Substitutions in a minibinder against an ascorbate-specific PTS system EIIA component

The target is the ascorbate-specific PTS system EIIA component from Clostridia.

Target sequence: MTRKLKLRCIMEFIKKHNIKTGVAAKDWREAIGKAGQVLLDEGSIEEEYVTQMIEAVQQLGPYIVIAPGIAFAHARPSDLVKKECLSMITLKHPVSFGAGENDPVYVVFAFGATDSTGHLEGLSEIIRFLEQEKNLEKLRAETDSETIYQLMNCK

Starting binder sequence: DDEEMLKMAMEMLEEAEEAYKEANKNKGNDDGDDPEEAYFLYLFAPTLYLKVLLKVLKKRRKKQ

Computed backbone of the complex, before any changes:
Amino acid sequence: MTRKLKLRCIMEFIKKHNIKTGVAAKDWREAIGKAGQVLLDEGSIEEEYVTQMIEAVQQLGPYIVIAPGIAFAHARPSDLVKKECLSMITLKHPVSFGAGENDPVYVVFAFGATDSTGHLEGLSEIIRFLEQEKNLEKLRAETDSETIYQLMNCK
Amino acid sequence: DDEEMLKMAMEMLEEAEEAYKEANKNKGNDDGDDPEEAYFLYLFAPTLYLKVLLKVLKKRRKKQ
């Protein structure tokens, strides 16, 4: 059944202005806040959505850390998300989220969805990028957001 | 089976959406009803999907 897992080439998985590199954050709360601020600045979410992302981790622990070094911040779907959106920051210094063996985190994505499934295609493409160790190594080392943008969105 | 787990994670996301819509439709009074189960499904289902997808893709790379 390999055809259902065929890689989809989406010209732009993540917008250039939604990639920030070398971001300073002193803790996980600030890291989520800065990843969410990117989406707030482009007008895709309201400020309370950022608050909700942080509150979810405060309540439930670091469930958003999906693999060593990688977090996907989000909150429940709501009217606080104006349009489907995705941001990515790399951290100048990796940050502990309290995620055990997955700590420390050095890449934080933030996403907002207008429904529960419509955004999965874009997130799946990000996962396909991240599963290749060479790409993770570049994310840890690269400080130029344009280079990362091209790496993620260009074959 | 990882393919089955991925399908289950997608079904969880769809169930979470249905539960949320149902809770909002039944919100007839303002006394603070809280669809806790739907909230937790909305928060965990995307994470589960991404974790399983990553695991599936890494497994396939090892077999190449």

All structures and binding changes described here are computational predictions, not experimental observations.

Step 1. E3R+L57F is expected to hurt, and the starting design remains the incumbent. Binder E3 has no steady target contact, whereas L57, on helix 2, rests against target I127, R128 and E131. The variant cannot be placed reliably, so contacts do not explain the loss.

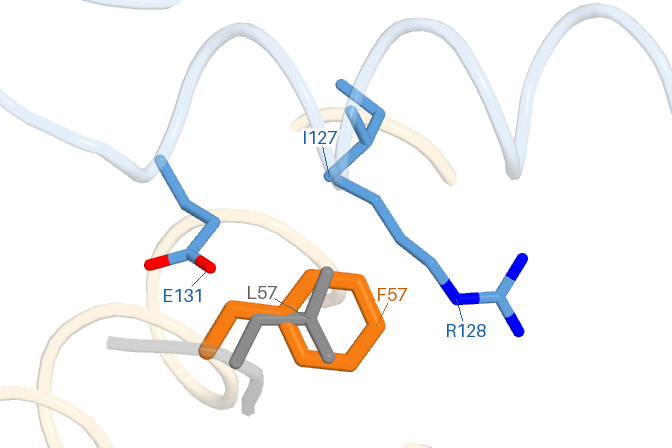
L57F beside target I127, R128 and E131, with the old side chain gray, the new one orange and target residues blue. Only one of the repeated predictions is pictured each time, with dashes for its possible hydrogen bonds; a bond that most other predictions lack is treated as absent in the text.

Step 2. L43F+R60L is far inferior by the score and is discarded. Binder L43 lies against target L60, Y63 and A75, while binder R60 makes no lasting contact. The variant's pose is uncertain, though a rigid ring may fit poorly in the leucine's space.

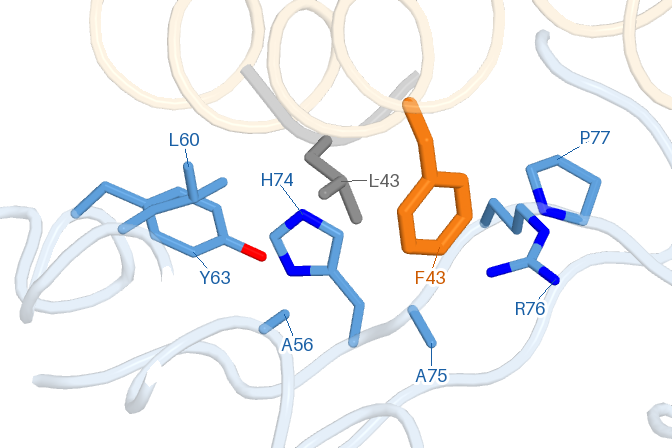
L43F, overlaid on the earlier pose, near target L60, Y63, H74 and A75.

Step 3. T47N is expected to help and gives a new incumbent. Threonine touches only target Y63; asparagine also reaches I66 and hydrogen-bonds to H74 and the F72 backbone. Its amide probably satisfies polar groups beyond threonine's reach, outweighing the loss of binder E17's hydrogen bond to target S116 and binder Y49's contact with target L120.

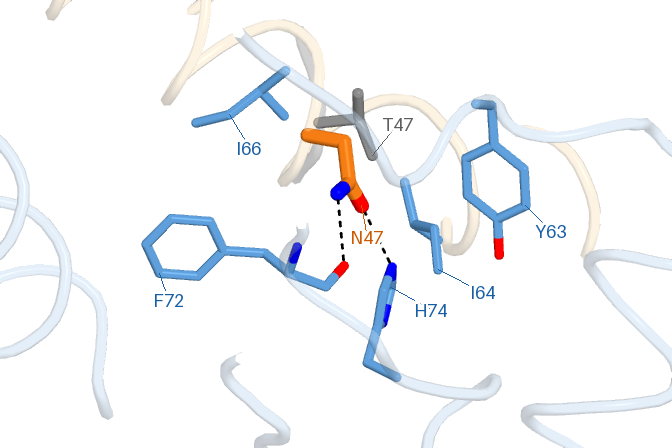
T47N with target Y63, I66, F72 and H74.

Step 4. Y42H+Y49N is expected to hurt badly, so the incumbent stands. Binder Y42 covers target P77 and S116, and Y49 hydrogen-bonds to target S124. Both replacements are shorter and might fall short of these partners, but no dependable pose is available to check this.

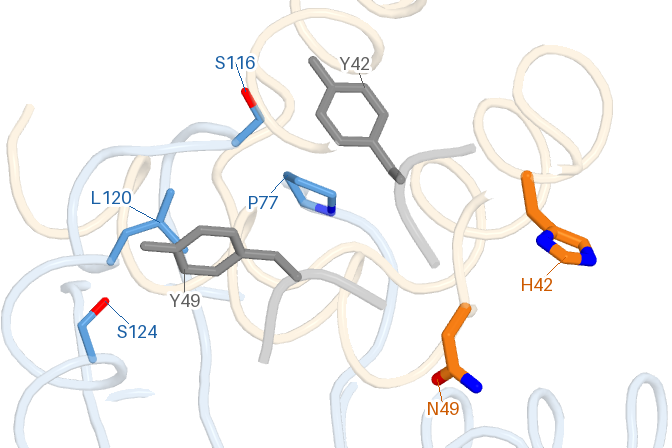
Y42H+Y49N, overlaid on the earlier pose, near target P77, S116, L120 and S124.

Step 5. L54F leaves the score essentially level and is not adopted. The ring keeps leucine's contacts with target I127 and E131 and trades L130 for A67. Elsewhere, hydrogen bonds form to target S116 and the D115 backbone, while binder K58 leaves target E131. These exchanges appear to cancel.

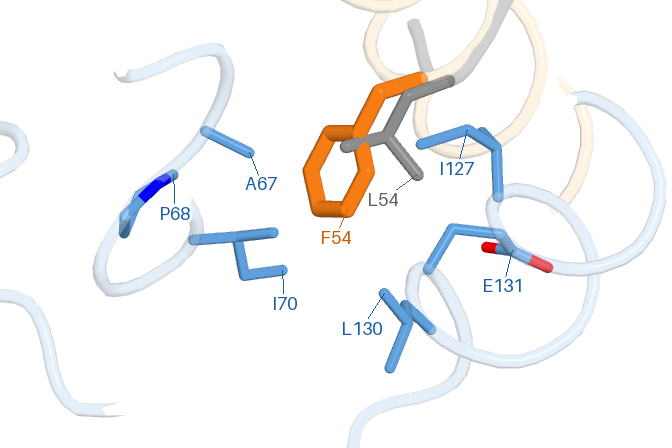
L54F with target A67, I127, L130 and E131.

Step 6. L13F+Y39I+P46H is superior by the score, and all three substitutions are carried forward. Binder P46 touches only target H74; histidine adds F111, H119 and L120, with a hydrogen bond to H119. On helix 1, F13 adds target T117 to its L120 contact, while I39 preserves the contact with target R76. Binder Y20 also engages target R76 and P77, although Y49 loses its bond to target S124. Histidine plausibly suits this partly aromatic, partly polar site, and removing proline may steady helix 2, but the contributions cannot be separated.

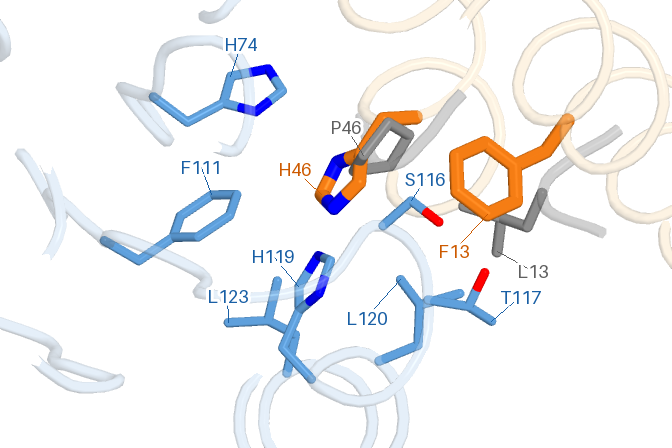
P46H and L13F with target H74, F111, T117, H119 and L120.

Step 7. F40V+L43Y+L54F is rejected as far inferior by the score. Binder V40 keeps target L60 but loses Q59, and F54 adds target A67 and L130. Y43 extends to target A56, L60 and R76, hydrogen-bonding to the R76 backbone. Despite these additions, binder E17 and Y42 both lose hydrogen bonds to target S116. The bulky tyrosine may displace the binder, echoing step 2.

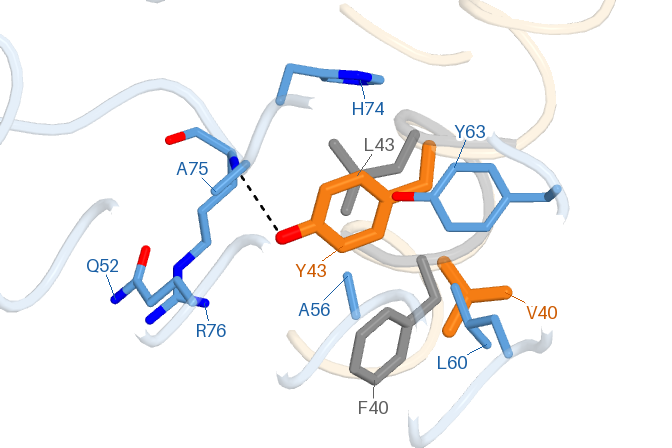
L43Y and F40V with target A56, L60, Y63 and R76.

Step 8. E17A+L54F is expected to help, and the pair joins the incumbent. Alanine gives up the glutamate's hydrogen bond to target S116 and only grazes S116 and T117. F54 spreads from target I127 and E131 onto A67 and L130. Binder M10 and Y49 now meet target L120, and loop residue D34 forms a salt bridge with target R76. Shedding a charge and covering more nonpolar surface may both contribute; L54F alone was neutral in an earlier background, so it cannot take sole credit.

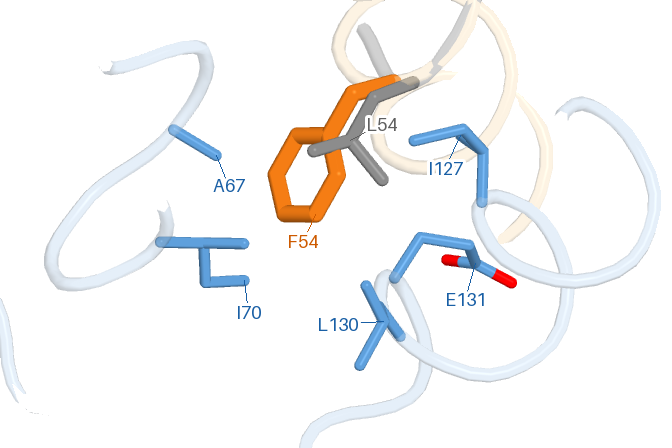
L54F with target A67, I127, L130 and E131.

Step 9. With F40D+K63R the score hardly moves, and the incumbent is retained. Binder F40 leans on target Q59 and L60; aspartate keeps L60 and hydrogen-bonds to Q59, perhaps offsetting the lost ring. Binder position 63 has no steady contact as either lysine or arginine.

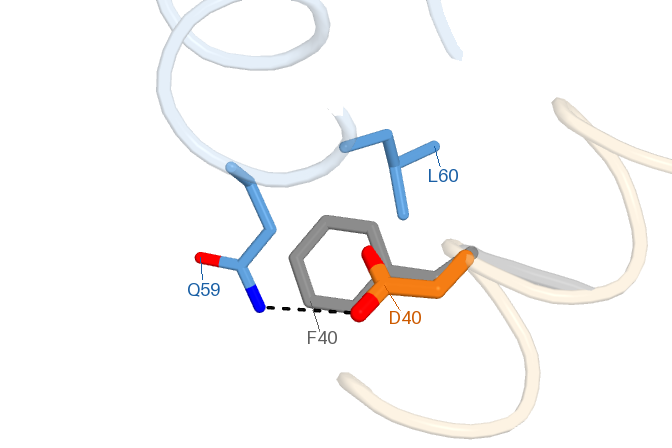
F40D with target Q59 and L60.

Step 10. D34G+K51W+R61S is expected to hurt and is dropped. Glycine removes the salt bridge to target R76. Serine replaces the one to target E131 with a hydrogen bond and loses Q132. Tryptophan, like the lysine, touches only target I66, while binder F44, H46 and L50 each lose a contact. Lost charge pairing and unproductive bulk are both plausible causes.

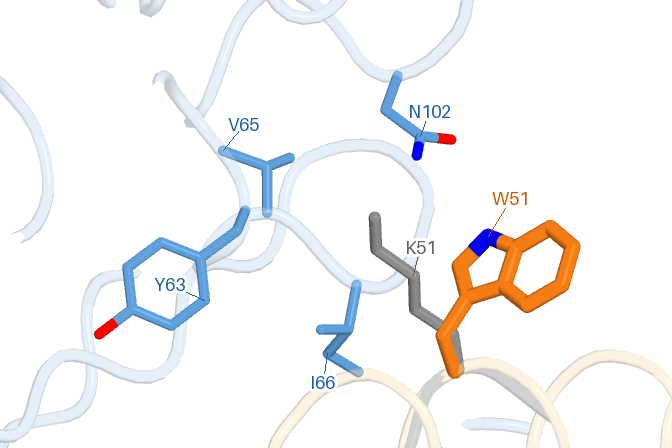
K51W with target Y63, V65 and I66.

Step 11. Y20F makes no appreciable difference to the score and is not kept. The ring still lies on target R76 and P77, but the hydrogen bond to the P77 backbone goes with the hydroxyl. Binder D34's salt bridge also disappears, suggesting that neither polar interaction is essential.

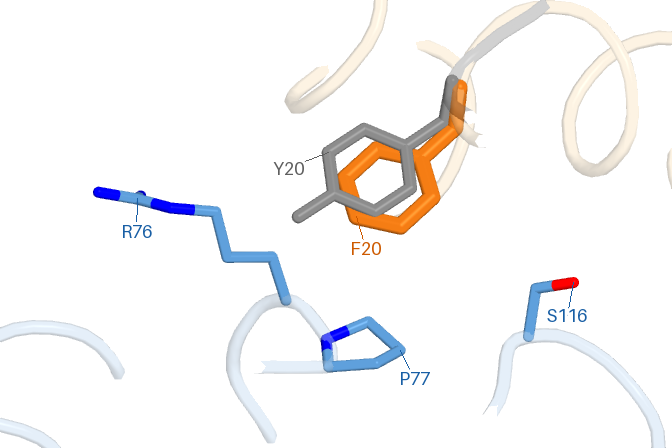
Y20F with target R76 and P77.

Step 12. H46R+L53H+L57I is expected to hurt considerably and is set aside. Arginine retains target H74 and F111 and hydrogen-bonds to the G118 backbone, but abandons H119 and L120. Binder M10 and F13 lose target L120 too. H53 keeps target S124 and I127, now with a more polar side chain, and I57 loses target R128. Uncovering the hydrophobic L120 probably contributes to the decline.

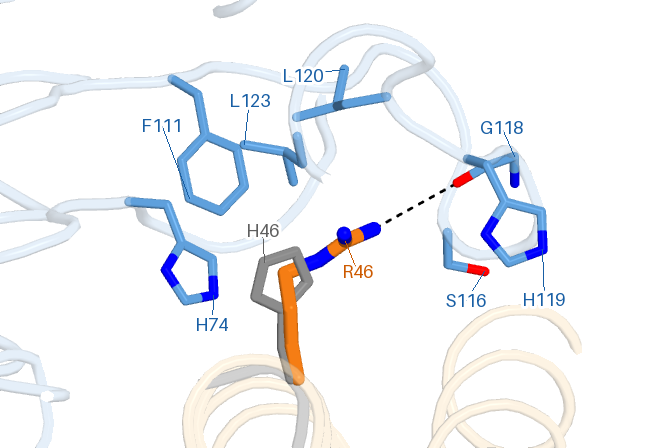
H46R with target H74, F111, G118, H119 and L120.

Step 13. By the score, F40L+L57M is on a par with the incumbent, which stays. Binder L40 touches target Q59 and L60 as phenylalanine does. M57 adds target I127 to R128 and E131, so a flexible nonpolar chain seems to fit here without offering an advantage.

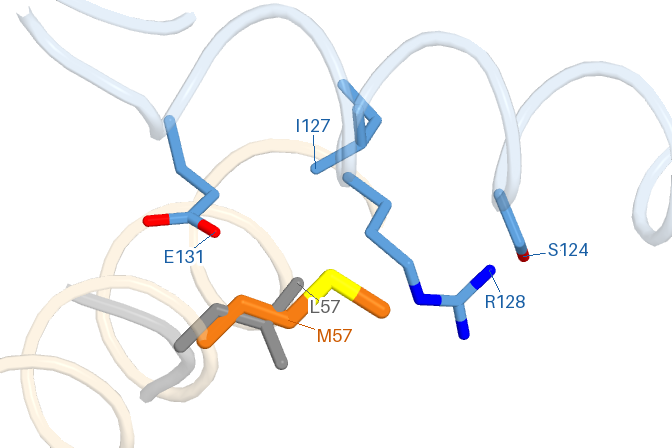
L57M with target I127, R128 and E131.

Step 14. K21V+Y42N+L57F proves far inferior by the score and is not carried forward. Binder position 21 has no steady contact before or after. N42 keeps target P77 but loses S116 and the hydrogen bond to its backbone. F57 gains target I127, yet binder Y20, F40 and H46 each lose a contact. Shortening Y42 recalls step 4 and enlarging L57 recalls step 1, so either could be responsible.

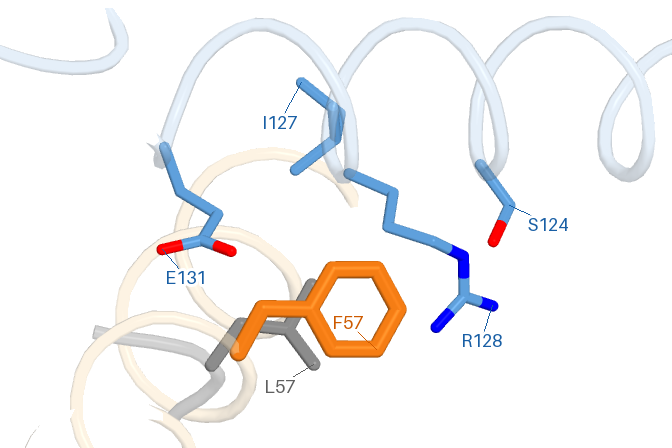
L57F with target S124, I127, R128 and E131.

Step 15. M10F+K51P is expected to hurt severely, leaving the incumbent in place. Binder M10 normally meets target L120, and K51 meets target I66. No trustworthy pose emerges. Proline lacks a backbone amide hydrogen and probably disrupts helix 2, although F10 cannot be cleared.

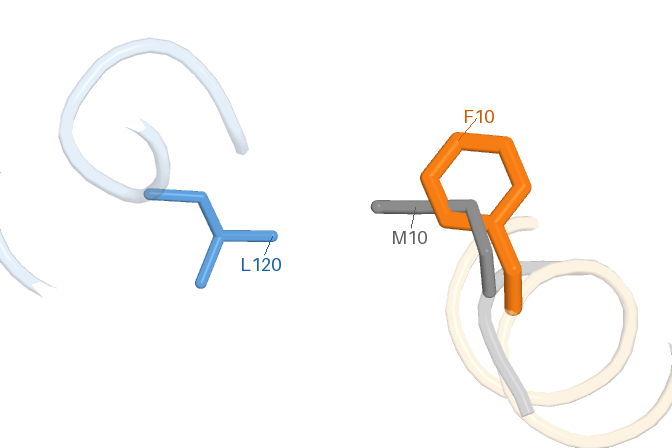
M10F, overlaid on the earlier pose, near target L120.

Step 16. F13M+F54W+K58Y scores about as well as the incumbent and does not replace it. Tryptophan extends the position 54 contacts to target P68 and I70, the backbone of Y58 hydrogen-bonds to target E131, and binder R61 gains a salt bridge with target E133. However, binder M13 and M10 lose target L120. Gains at one end of the interface may balance losses at the other.

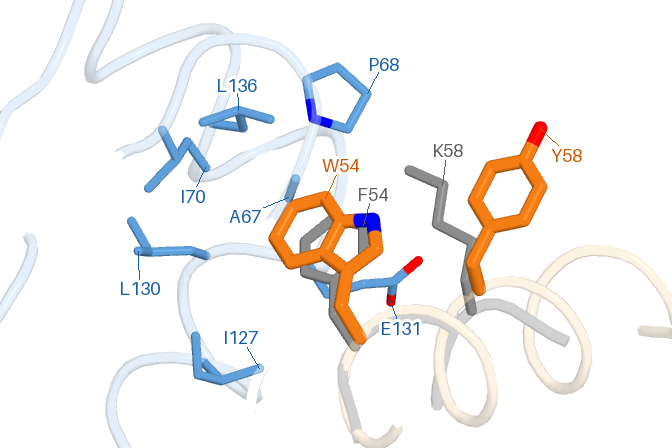
F54W and K58Y with target A67, P68, I70, I127, L130 and E131.

Step 17. L43M+L57V+R61K is markedly inferior by the score and is rejected. Binder M43 exchanges target L60 for R76. V57 keeps target R128 and E131, though β-branching is less favorable in a helix. K61 retains the positive charge but loses target E131 and Q132, including the salt bridge, suggesting that arginine's reach matters. None of these effects is isolated.

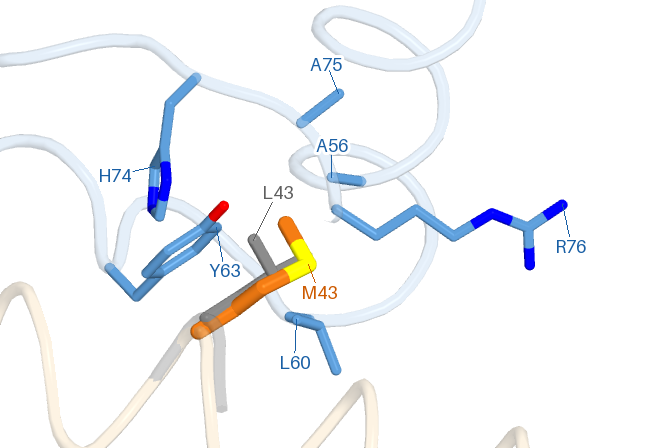
L43M with target L60, Y63, H74, A75 and R76.

Step 18. F40D alone is expected neither to help nor to hurt, and the incumbent holds. Aspartate touches target L60 but loses Q59, without the hydrogen bond seen in step 9. The ring at this position thus appears dispensable.

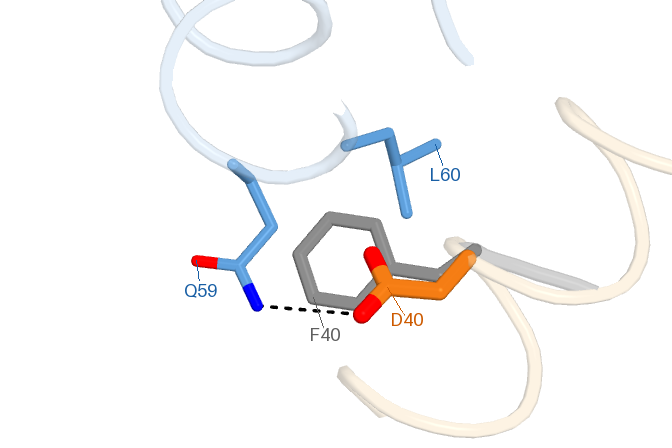
F40D with target Q59 and L60.

The best design is the step 8 incumbent, carrying L13F+E17A+Y39I+P46H+T47N+L54F. It is far superior to the start by the score, and its interface is predicted with confidence.

Final binder sequence: DDEEMLKMAMEMFEEAAEAYKEANKNKGNDDGDDPEEAIFLYLFAHNLYLKVLFKVLKKRRKKQ

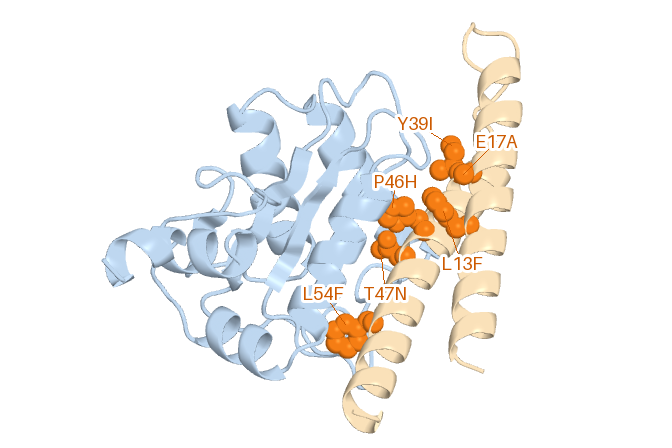
The final complex, with the target pale blue, the binder pale orange and side chains that differ from the start as orange spheres.

Against this target, the predictions favor a helix that combines nonpolar packing with well-placed polar groups. Asparagine at binder position 47, bonding to the target F72 backbone, is the only gain isolated to one substitution. Histidine at 46, facing target H74, F111, H119 and L120, belongs to a favored combination. Binder M10, F13 and Y49 cover target L120, while L50, L53 and F54 provide hydrophobic side chains around target I127. The predictions also favor keeping leucine at 43 against target L60 and Y63, tyrosine at 42 against target P77 and S116, and arginine at 61 against target E131. Binder position 40 tolerates phenylalanine, leucine or aspartate, position 20 tyrosine or phenylalanine, and position 57 leucine or methionine.

Disfavored designs carry aromatic rings at 43 or 57, shorter residues at 42 or 61, arginine at 46, or proline at 51, although each was tested only alongside other substitutions. Extra local contacts do not ensure better predicted binding, particularly when others are lost elsewhere.